Minibinder variants against a Thiohalophilus isomerase

The surface this binder covers is formed by two helices and their neighbouring loops, where acidic side chains lie among small polar and hydrophobic ones. It belongs to 5-carboxymethyl-2-hydroxymuconate isomerase from Thiohalophilus, and the binder is a helical protein of 91 residues. All structures and changes in binding here are computed, not measured.

Target sequence: MPHLIIEYSVDCIDEQQAVTMVDAVFDTAKASGLFETRNIKSRAIPISAYRLGVEGRGFVCVRCRIHAGRSSEQKKQLSGEVVRALRELELGVAAITAEVVDMDPASYTRYYVD

Starting binder: NHHQDEILYGYYSRWRRLDDPAARAAVLAAAFPLLTPEQQAELERRARKLARRRREPGATPAERLARALRSVVAVFLYRASRRYLRRNPHQ

The predicted pose of the binder on its target:
């Protein structure tokens, strides 16, 4: 952990923008000081079928899965900085959102290949 | 190249601090001629593809293209800025 999972509207965001979102969200998590850099995992999932309640097209949604135990203020700061970083990319989408989801450390297992 | 990334970092930094949409668009427009012909052609290609894919009710084809171009230029400047800062970490 953390796992930073980006879902985005594939009709509104091209491949280079998606790579850039992955980098921007990764860098935001690194800058937070909450995590060891080697553990940060950022990825983007293209979404082809969607509908929004807001006027306009396209969205980006980030789910930040982190271990439980951070304060509400730390979590809000993380999701706020993720949204800010994505806004600075001029993605041209109608909605940008982020959330923080607590993970149970006792059930998390990892292995790094040499 | 190193000189281009430094110049584009300056444009990106100015662009980030502006609030007015017209002023922000003007900075991106001013940055575009500073790109090489190959970079310009690639960004224009991407913008045309995005404009065709984006379904924007009420927008003209020209408006869709202009917005798509600003989008891909902003991302290009972001990446140039990141390259510059990696080389100059105390800026």
């Amino acid at each position: 952990m953390p796992h930073l999972i980006i879902e985005y509207s594939v009709d509104c965001i091209d491949e280079q923008q998606a790579v850039t979102m992955v980098d921007a969200v990764f860098d935001t998590a690194k800058a937070s000081g909450l995590f060891e850099t080697r553990n940060i995992k950022s990825r983007a999932i293209p979404i082809s079928a969607y509908r929004l309640g807001v006027e306009g097209r396209g969205f980006v949604c980030v789910r930040c899965r982190i271990h439980a135990g951070r304060s509400s203020e730390q979590k809000k700061q993380l999701s706020g900085e993720v949204v800010r970083a994505l806004r600075e990319l001029e993605l041209g989408v109608a909605a940008i959102t982020a959330e923080v989801v607590d993970m149970d450390p006792a059930s998390y297992t990892r292995y790094y290949v040499d | 190249n190193h000189h281009q990334d430094e110049i584009l970092y300056g444009y990106y930094s100015r662009w980030r601090r502006l609030d007015d949409p017209a002023a922000r668009a003007a900075v991106l427009a001013a940055a575009f001629p500073l790109l090489t012909p190959e970079q310009q052609a690639e960004l224009e290609r991407r913008a045309r593809k995005l404009a065709r894919r984006r379904r924007e009710p009420g927008a003209t084809p020209a408006e869709r293209l202009a917005r798509a171009l600003r989008s891909v230029v902003a991302v290009f400047l972001y990446r140039a800025s990141r390259r510059y800062l990696r080389r100059n970490p105390h800026q």

Each variant is made from the parent, meaning the best design so far. Replacements are always in the binder, and target residues are identified as such.

Is the variant with S71->N and R79->T predicted to bind more tightly than the starting design? No, far less tightly. On the parent's helix 4, S71 hydrogen-bonds to target Q17 and the backbone of target E90, while R79 hydrogen-bonds to target T20 and forms a salt bridge with target D23. The variant cannot be placed reliably on the target, and either replacement could be responsible.

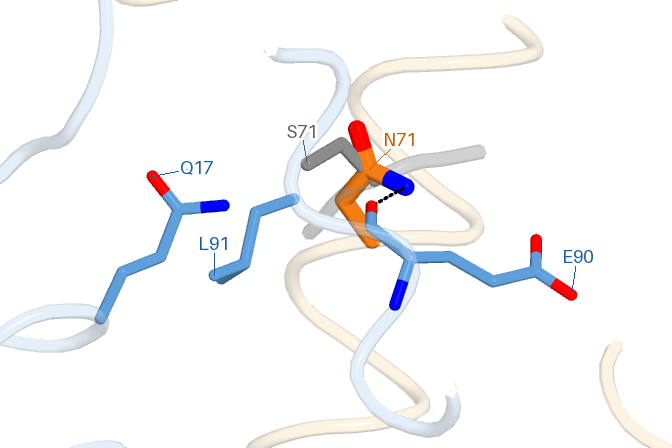
S71->N near target Q17, E90 and L91, with the old side chain gray, the new one orange and target residues blue. Here and below, any dashes link polar atoms that lie close in one sampled model; the description keeps to bonds found in a majority of the models.

Is Y78->I with R82->H a predicted gain or loss for binding? Seemingly a loss. Further along helix 4, the parent's Y78 lies against target T20, A24 and L89, and its R82 pairs with target D27. No dependable arrangement emerges for the variant. Isoleucine may cover less surface than the ring, and histidine lacks arginine's reach and steady charge.

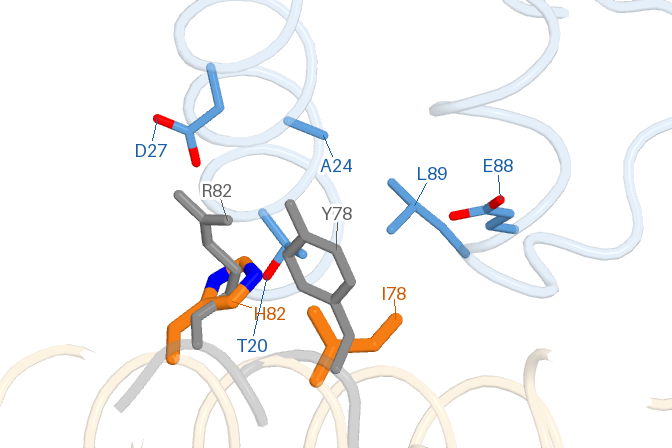
Y78->I and R82->H with target T20, A24, D27 and L89.

Compared with the parent, does Y9->H with W15->Y improve computed binding? No, it declines sharply. Both positions are on helix 1, where Y9 has no steady partner and W15 rests against target E88 and E90. That makes position 15 the likelier cause, but the variant's placement is uncertain and the pair leaves the question open.

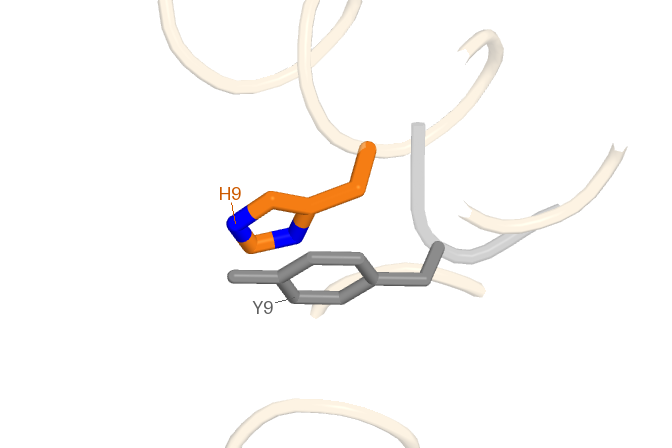
Y9->H, with no target residue near enough to be drawn.

Should the variant with R54->I and A74->W bind more tightly than the parent? No, the prediction is much weaker binding. The parent's loop residue R54 hydrogen-bonds to the backbone of target C12 and L91, which an isoleucine side chain cannot do. On helix 4, the small A74 sits against target E90, where tryptophan may be awkward to fit. With no trustworthy structure for the variant, these remain inferences.

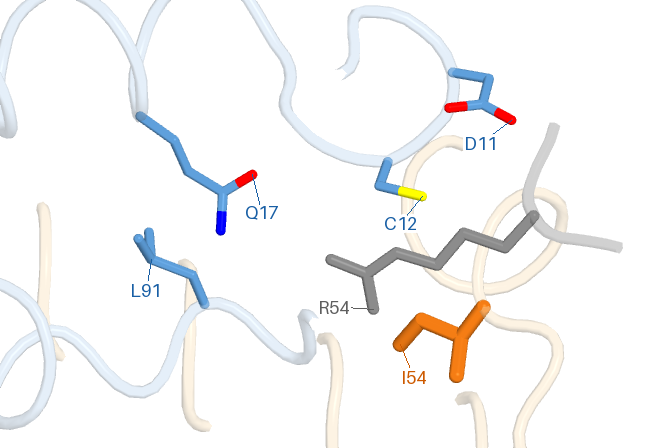
R54->I with target D11, C12, Q17 and L91.

Would R46->V with R79->H count as a gain or a loss? A large predicted loss. In the parent, R46 on helix 3 forms a salt bridge with target D14 and touches target Q16, while R79 engages target T20 and D23. The shorter side chains may fail to reach these partners, though the variant has no clear placement to confirm it.

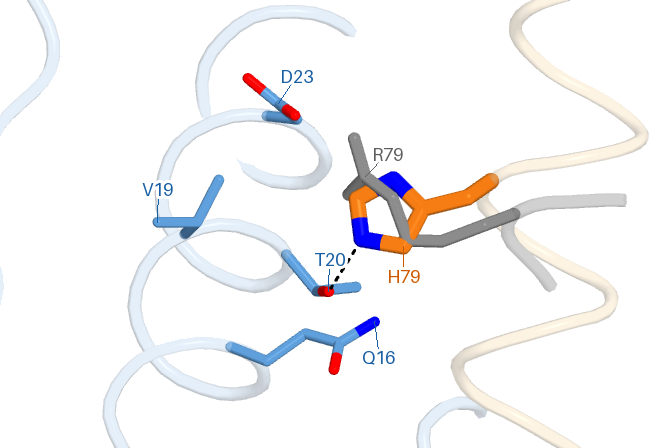
R79->H with target Q16, V19, T20 and D23.

Does R79->Y alone improve modelled binding? No, it falls steeply, and no convincing complex forms. This isolates position 79. A rigid aromatic ring probably cannot meet target T20 and D23 as a flexible chain with a polar tip can. The starting design remains the parent.

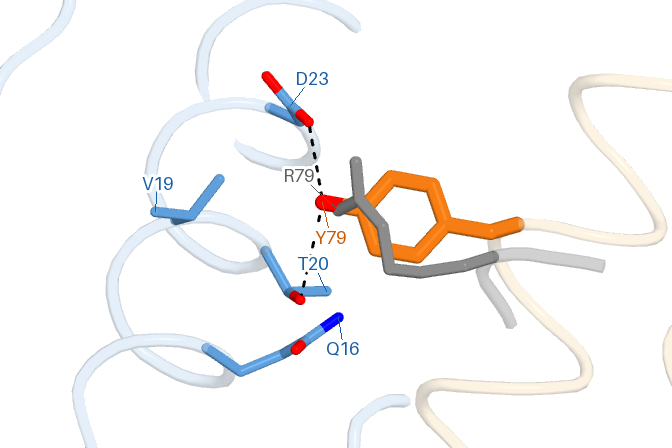
R79->Y with target Q16, V19, T20 and D23.

Is the V75->S variant expected to bind more tightly than the parent? Yes, more tightly, and it becomes the new parent. On helix 4, valine touches target T20 and L89. Serine keeps only the contact with target T20, and binder R46 gains a hydrogen bond to target Q16. A small hydroxyl-bearing side chain may suit the polar threonine better and let nearby residues settle.

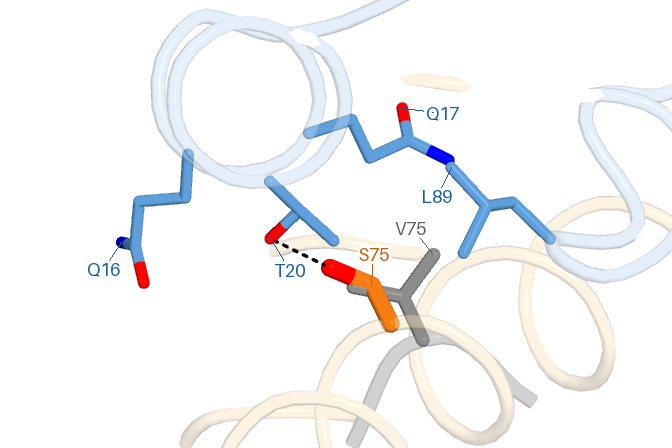
V75->S with target Q16, Q17, T20 and L89.

Is R70->N with Y78->W a gain or a loss in the predictions? Seemingly a heavy loss. On the parent's helix 4, R70 only grazes target E90, whereas Y78 covers target T20, A24 and L89 and now hydrogen-bonds to target D27. The variant's position is unresolved. Tryptophan, like isoleucine earlier, changes the shape and removes the hydroxyl, which suggests a preference for tyrosine, although neither replacement is tested alone.

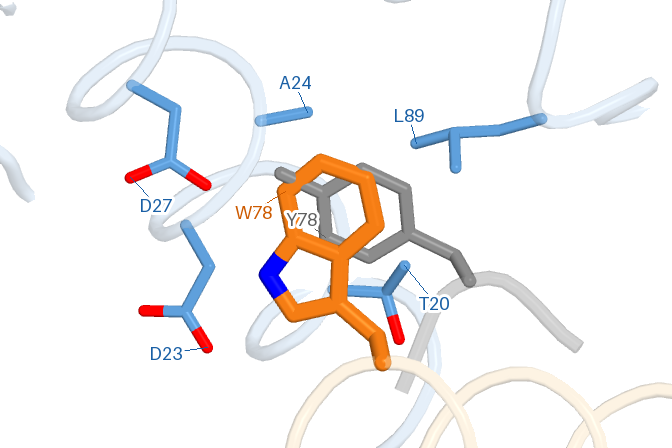
Y78->W with target T20, D23, A24, D27 and L89.

Does V72->L improve on the parent's predicted binding? No, the two are on a par, and valine stays. This helix 4 valine just brushes target D14 and Q17, while the longer leucine rests against target Q17. Extra hydrocarbon beside a polar side chain apparently earns little.

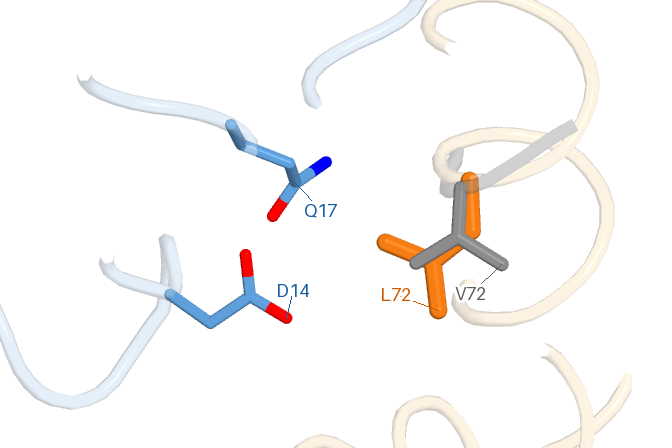
V72->L with target D14 and Q17.

Is the R53->L variant computed to hold the target more tightly? No, less tightly. From helix 3, arginine hydrogen-bonds to the backbone of target V10 and leans on target D11. Leucine keeps the latter contact but cannot make the hydrogen bond, which plausibly explains the decline.

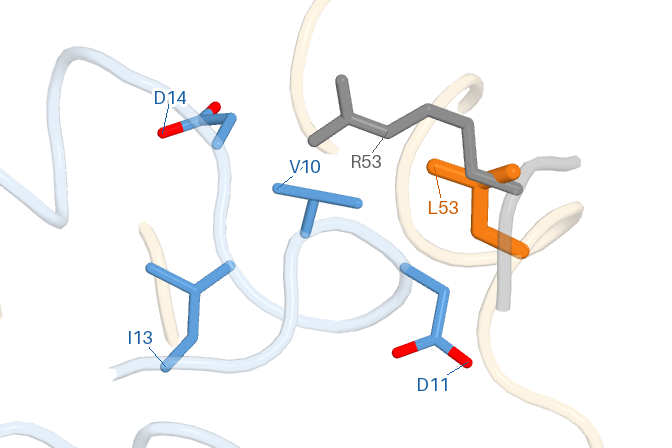
R53->L with target V10, D11, I13 and D14.

Does L50->R with A74->I bring a predicted gain or loss? Seemingly neither; it is a wash, and the parent stands. On helix 3, position 50 trades contact with target I13 and D14 for hydrogen bonds to target Q17 and the backbone of target L91. Binder I74 touches target L89 as well as E90. Among other shifts, binder W15 leaves target E88 and E90, and binder R54 swaps a backbone bond from target C12 to G92. The gains and losses may simply cancel.

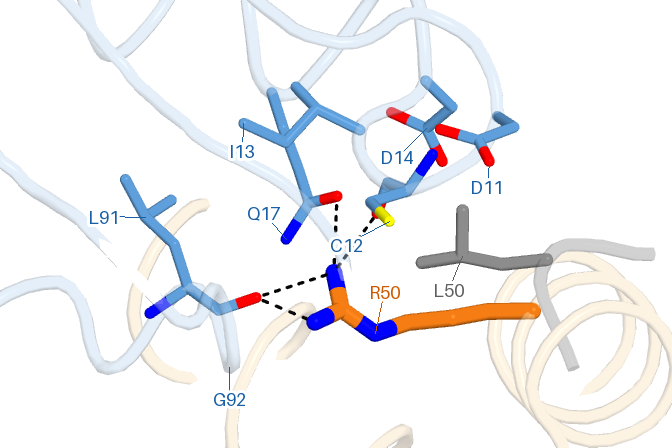
L50->R with target I13, D14, Q17, L91 and their neighbours.

Compared with the parent, does Y12->W with R79->Q improve computed binding? Yes, it improves, and both replacements carry forward. On helix 1, Y12 scarcely reaches target E88, while the larger W12 lies against it. Binder Q79 gives up the salt bridge but hydrogen-bonds to target T20 and D23, so a positive charge appears dispensable there. How the credit divides is unknown.

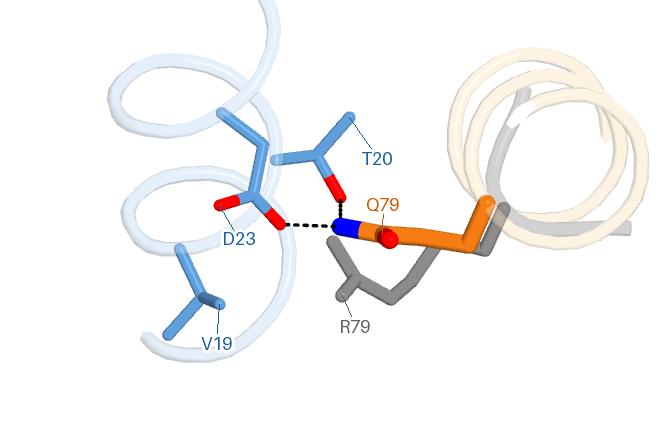
R79->Q with target V19, T20 and D23.

Is the variant with Y9->H and W15->H predicted to bind more tightly? Yes, and it takes over as parent. Position 9 still has no steady target contact. Binder W15 hydrogen-bonds to the backbone of target E88, whereas H15 bonds to target E90 while still resting against it. Binder W12 also gains contact with target L89, and binder L28 with target E90. The compact polar ring may allow a closer fit, though its effect is not isolated.

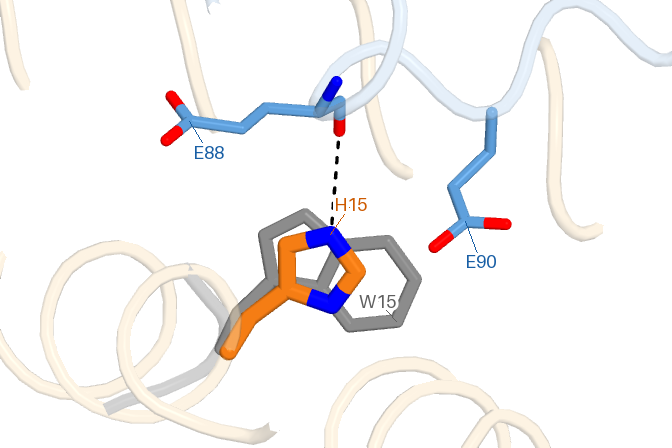
W15->H with target E88 and E90.

Would H15->Y be a gain or a loss? A large loss, by the prediction. The histidine that bonds to target E90 is gone, and the variant finds no reliable seat on the target. This supports suspecting tyrosine in the earlier pairing of Y9->H with W15->Y. Size alone is an unlikely cause, since the larger tryptophan is tolerated. The ring NH that histidine and tryptophan share may be what matters.

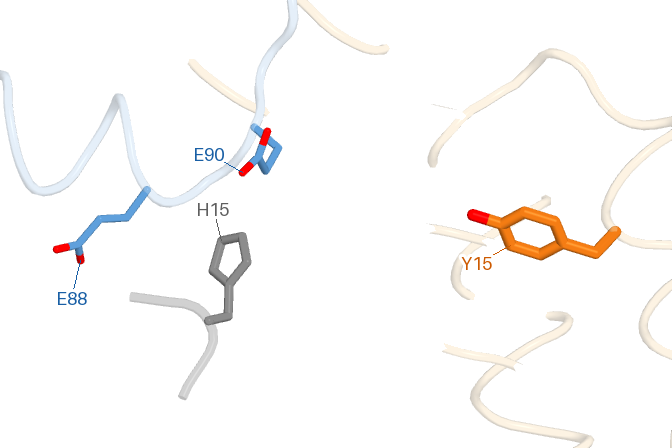
H15->Y laid onto the parent's pose, with target E88 and E90.

Does R24->N with R53->H improve modelled binding? No, it declines greatly. On helix 2, the salt bridge from R24 to target E90 gives way to a hydrogen bond from neutral asparagine. Binder H53 touches target D11 but lacks arginine's bonds to the backbone of target V10 and I13. Binder L18 gains contact with target E88, yet W12 loses its contacts and H15 its hydrogen bond. Both ends of the interface seem to loosen.

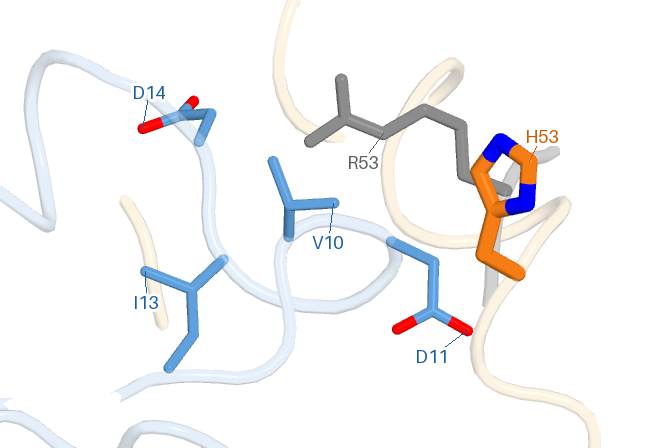
R53->H with target V10, D11, I13 and D14.

Is R24->N with R53->K expected to give tighter binding than the parent's? No, weaker. Again N24 hydrogen-bonds to target E90, and K53 touches target D11 without the backbone bonds. Binder H15 loses target E90 and binder W12 loses target L89, although binder L18 picks up target R87 and E88. The decline is milder than with histidine, perhaps because lysine keeps a positive charge beside the acidic loop.

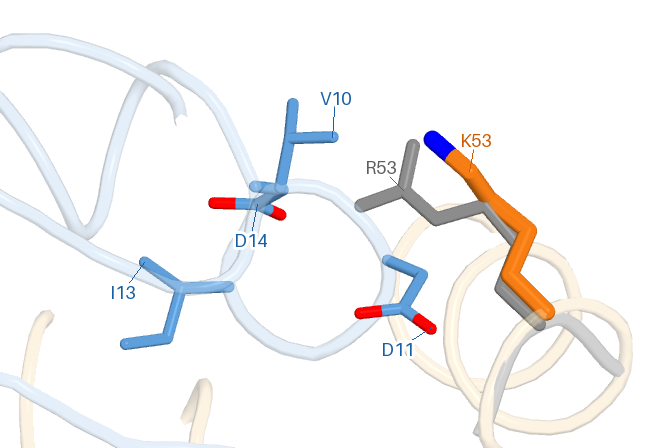
R53->K with target V10, D11, I13 and D14.

Is A74->W with Q79->M a computed gain or loss? Seemingly a loss, so the parent is kept. Binder W74 adds a hydrogen bond to target E90 but loses alanine's contact with target L89. Binder H15 and L28 part from target E90, possibly through crowding, and binder R17 approaches the like-charged target R84. Meanwhile M79 touches target T20 without glutamine's hydrogen bonds. Either replacement could account for the result.

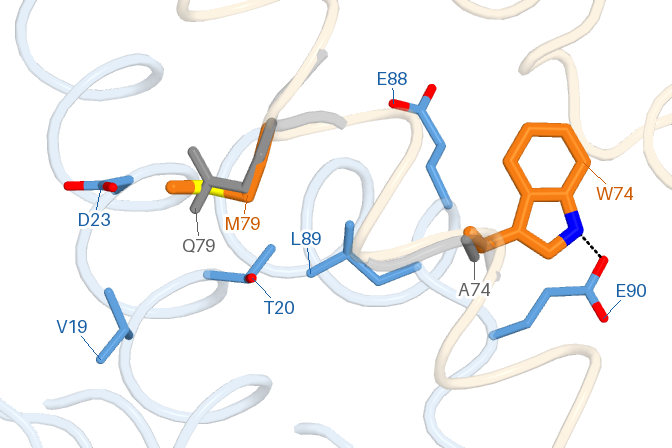
A74->W and Q79->M with target T20, D23, L89 and E90.

The best design overall carries Y9->H, Y12->W, W15->H, V75->S and R79->Q. It is predicted to bind far better than the start, and its interface is modelled with confidence.

Final binder: NHHQDEILHGYWSRHRRLDDPAARAAVLAAAFPLLTPEQQAELERRARKLARRRREPGATPAERLARALRSVVASFLYQASRRYLRRNPHQ

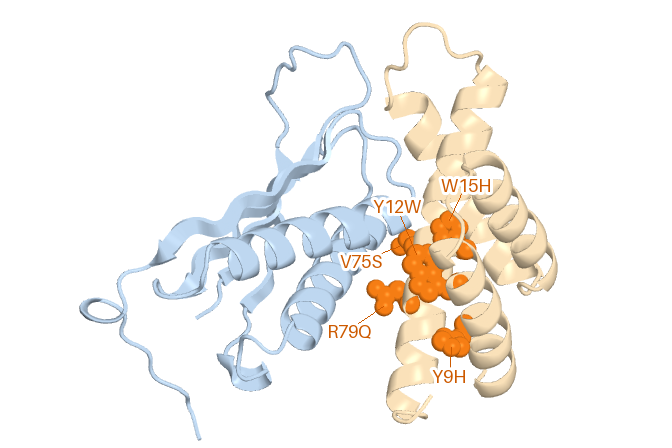
The whole final complex, with the target pale blue, the binder pale orange and side chains that differ from the start as orange spheres.

Around target E88, L89 and E90, the predictions favor a close fit backed by positive charge. The binder supplies tryptophan at 12, histidine at 15, salt-bridging arginines at 16 and 24, and a modest hydrophobic side chain at 74, with S71 bonding to the target backbone nearby. Along the target loop from V10 to D14, they favor arginine at binder 53 for backbone hydrogen bonds. Arginines at 46 and 54 also appear useful, though they are replaced only in pairs.

Against the target helix bearing T20, D23 and D27, the predictions favor hydrogen-bonding side chains on binder helix 4: a small serine at 75, tyrosine at 78, a flexible glutamine at 79 and arginine at 82. The clearest things to avoid are tyrosine at binder 15 or 79 and leucine at 53. Paired replacements also warn against tryptophan at 74, asparagine at 24, and any side chain that gives up the hydrogen bonds made from 53, 78 or 79.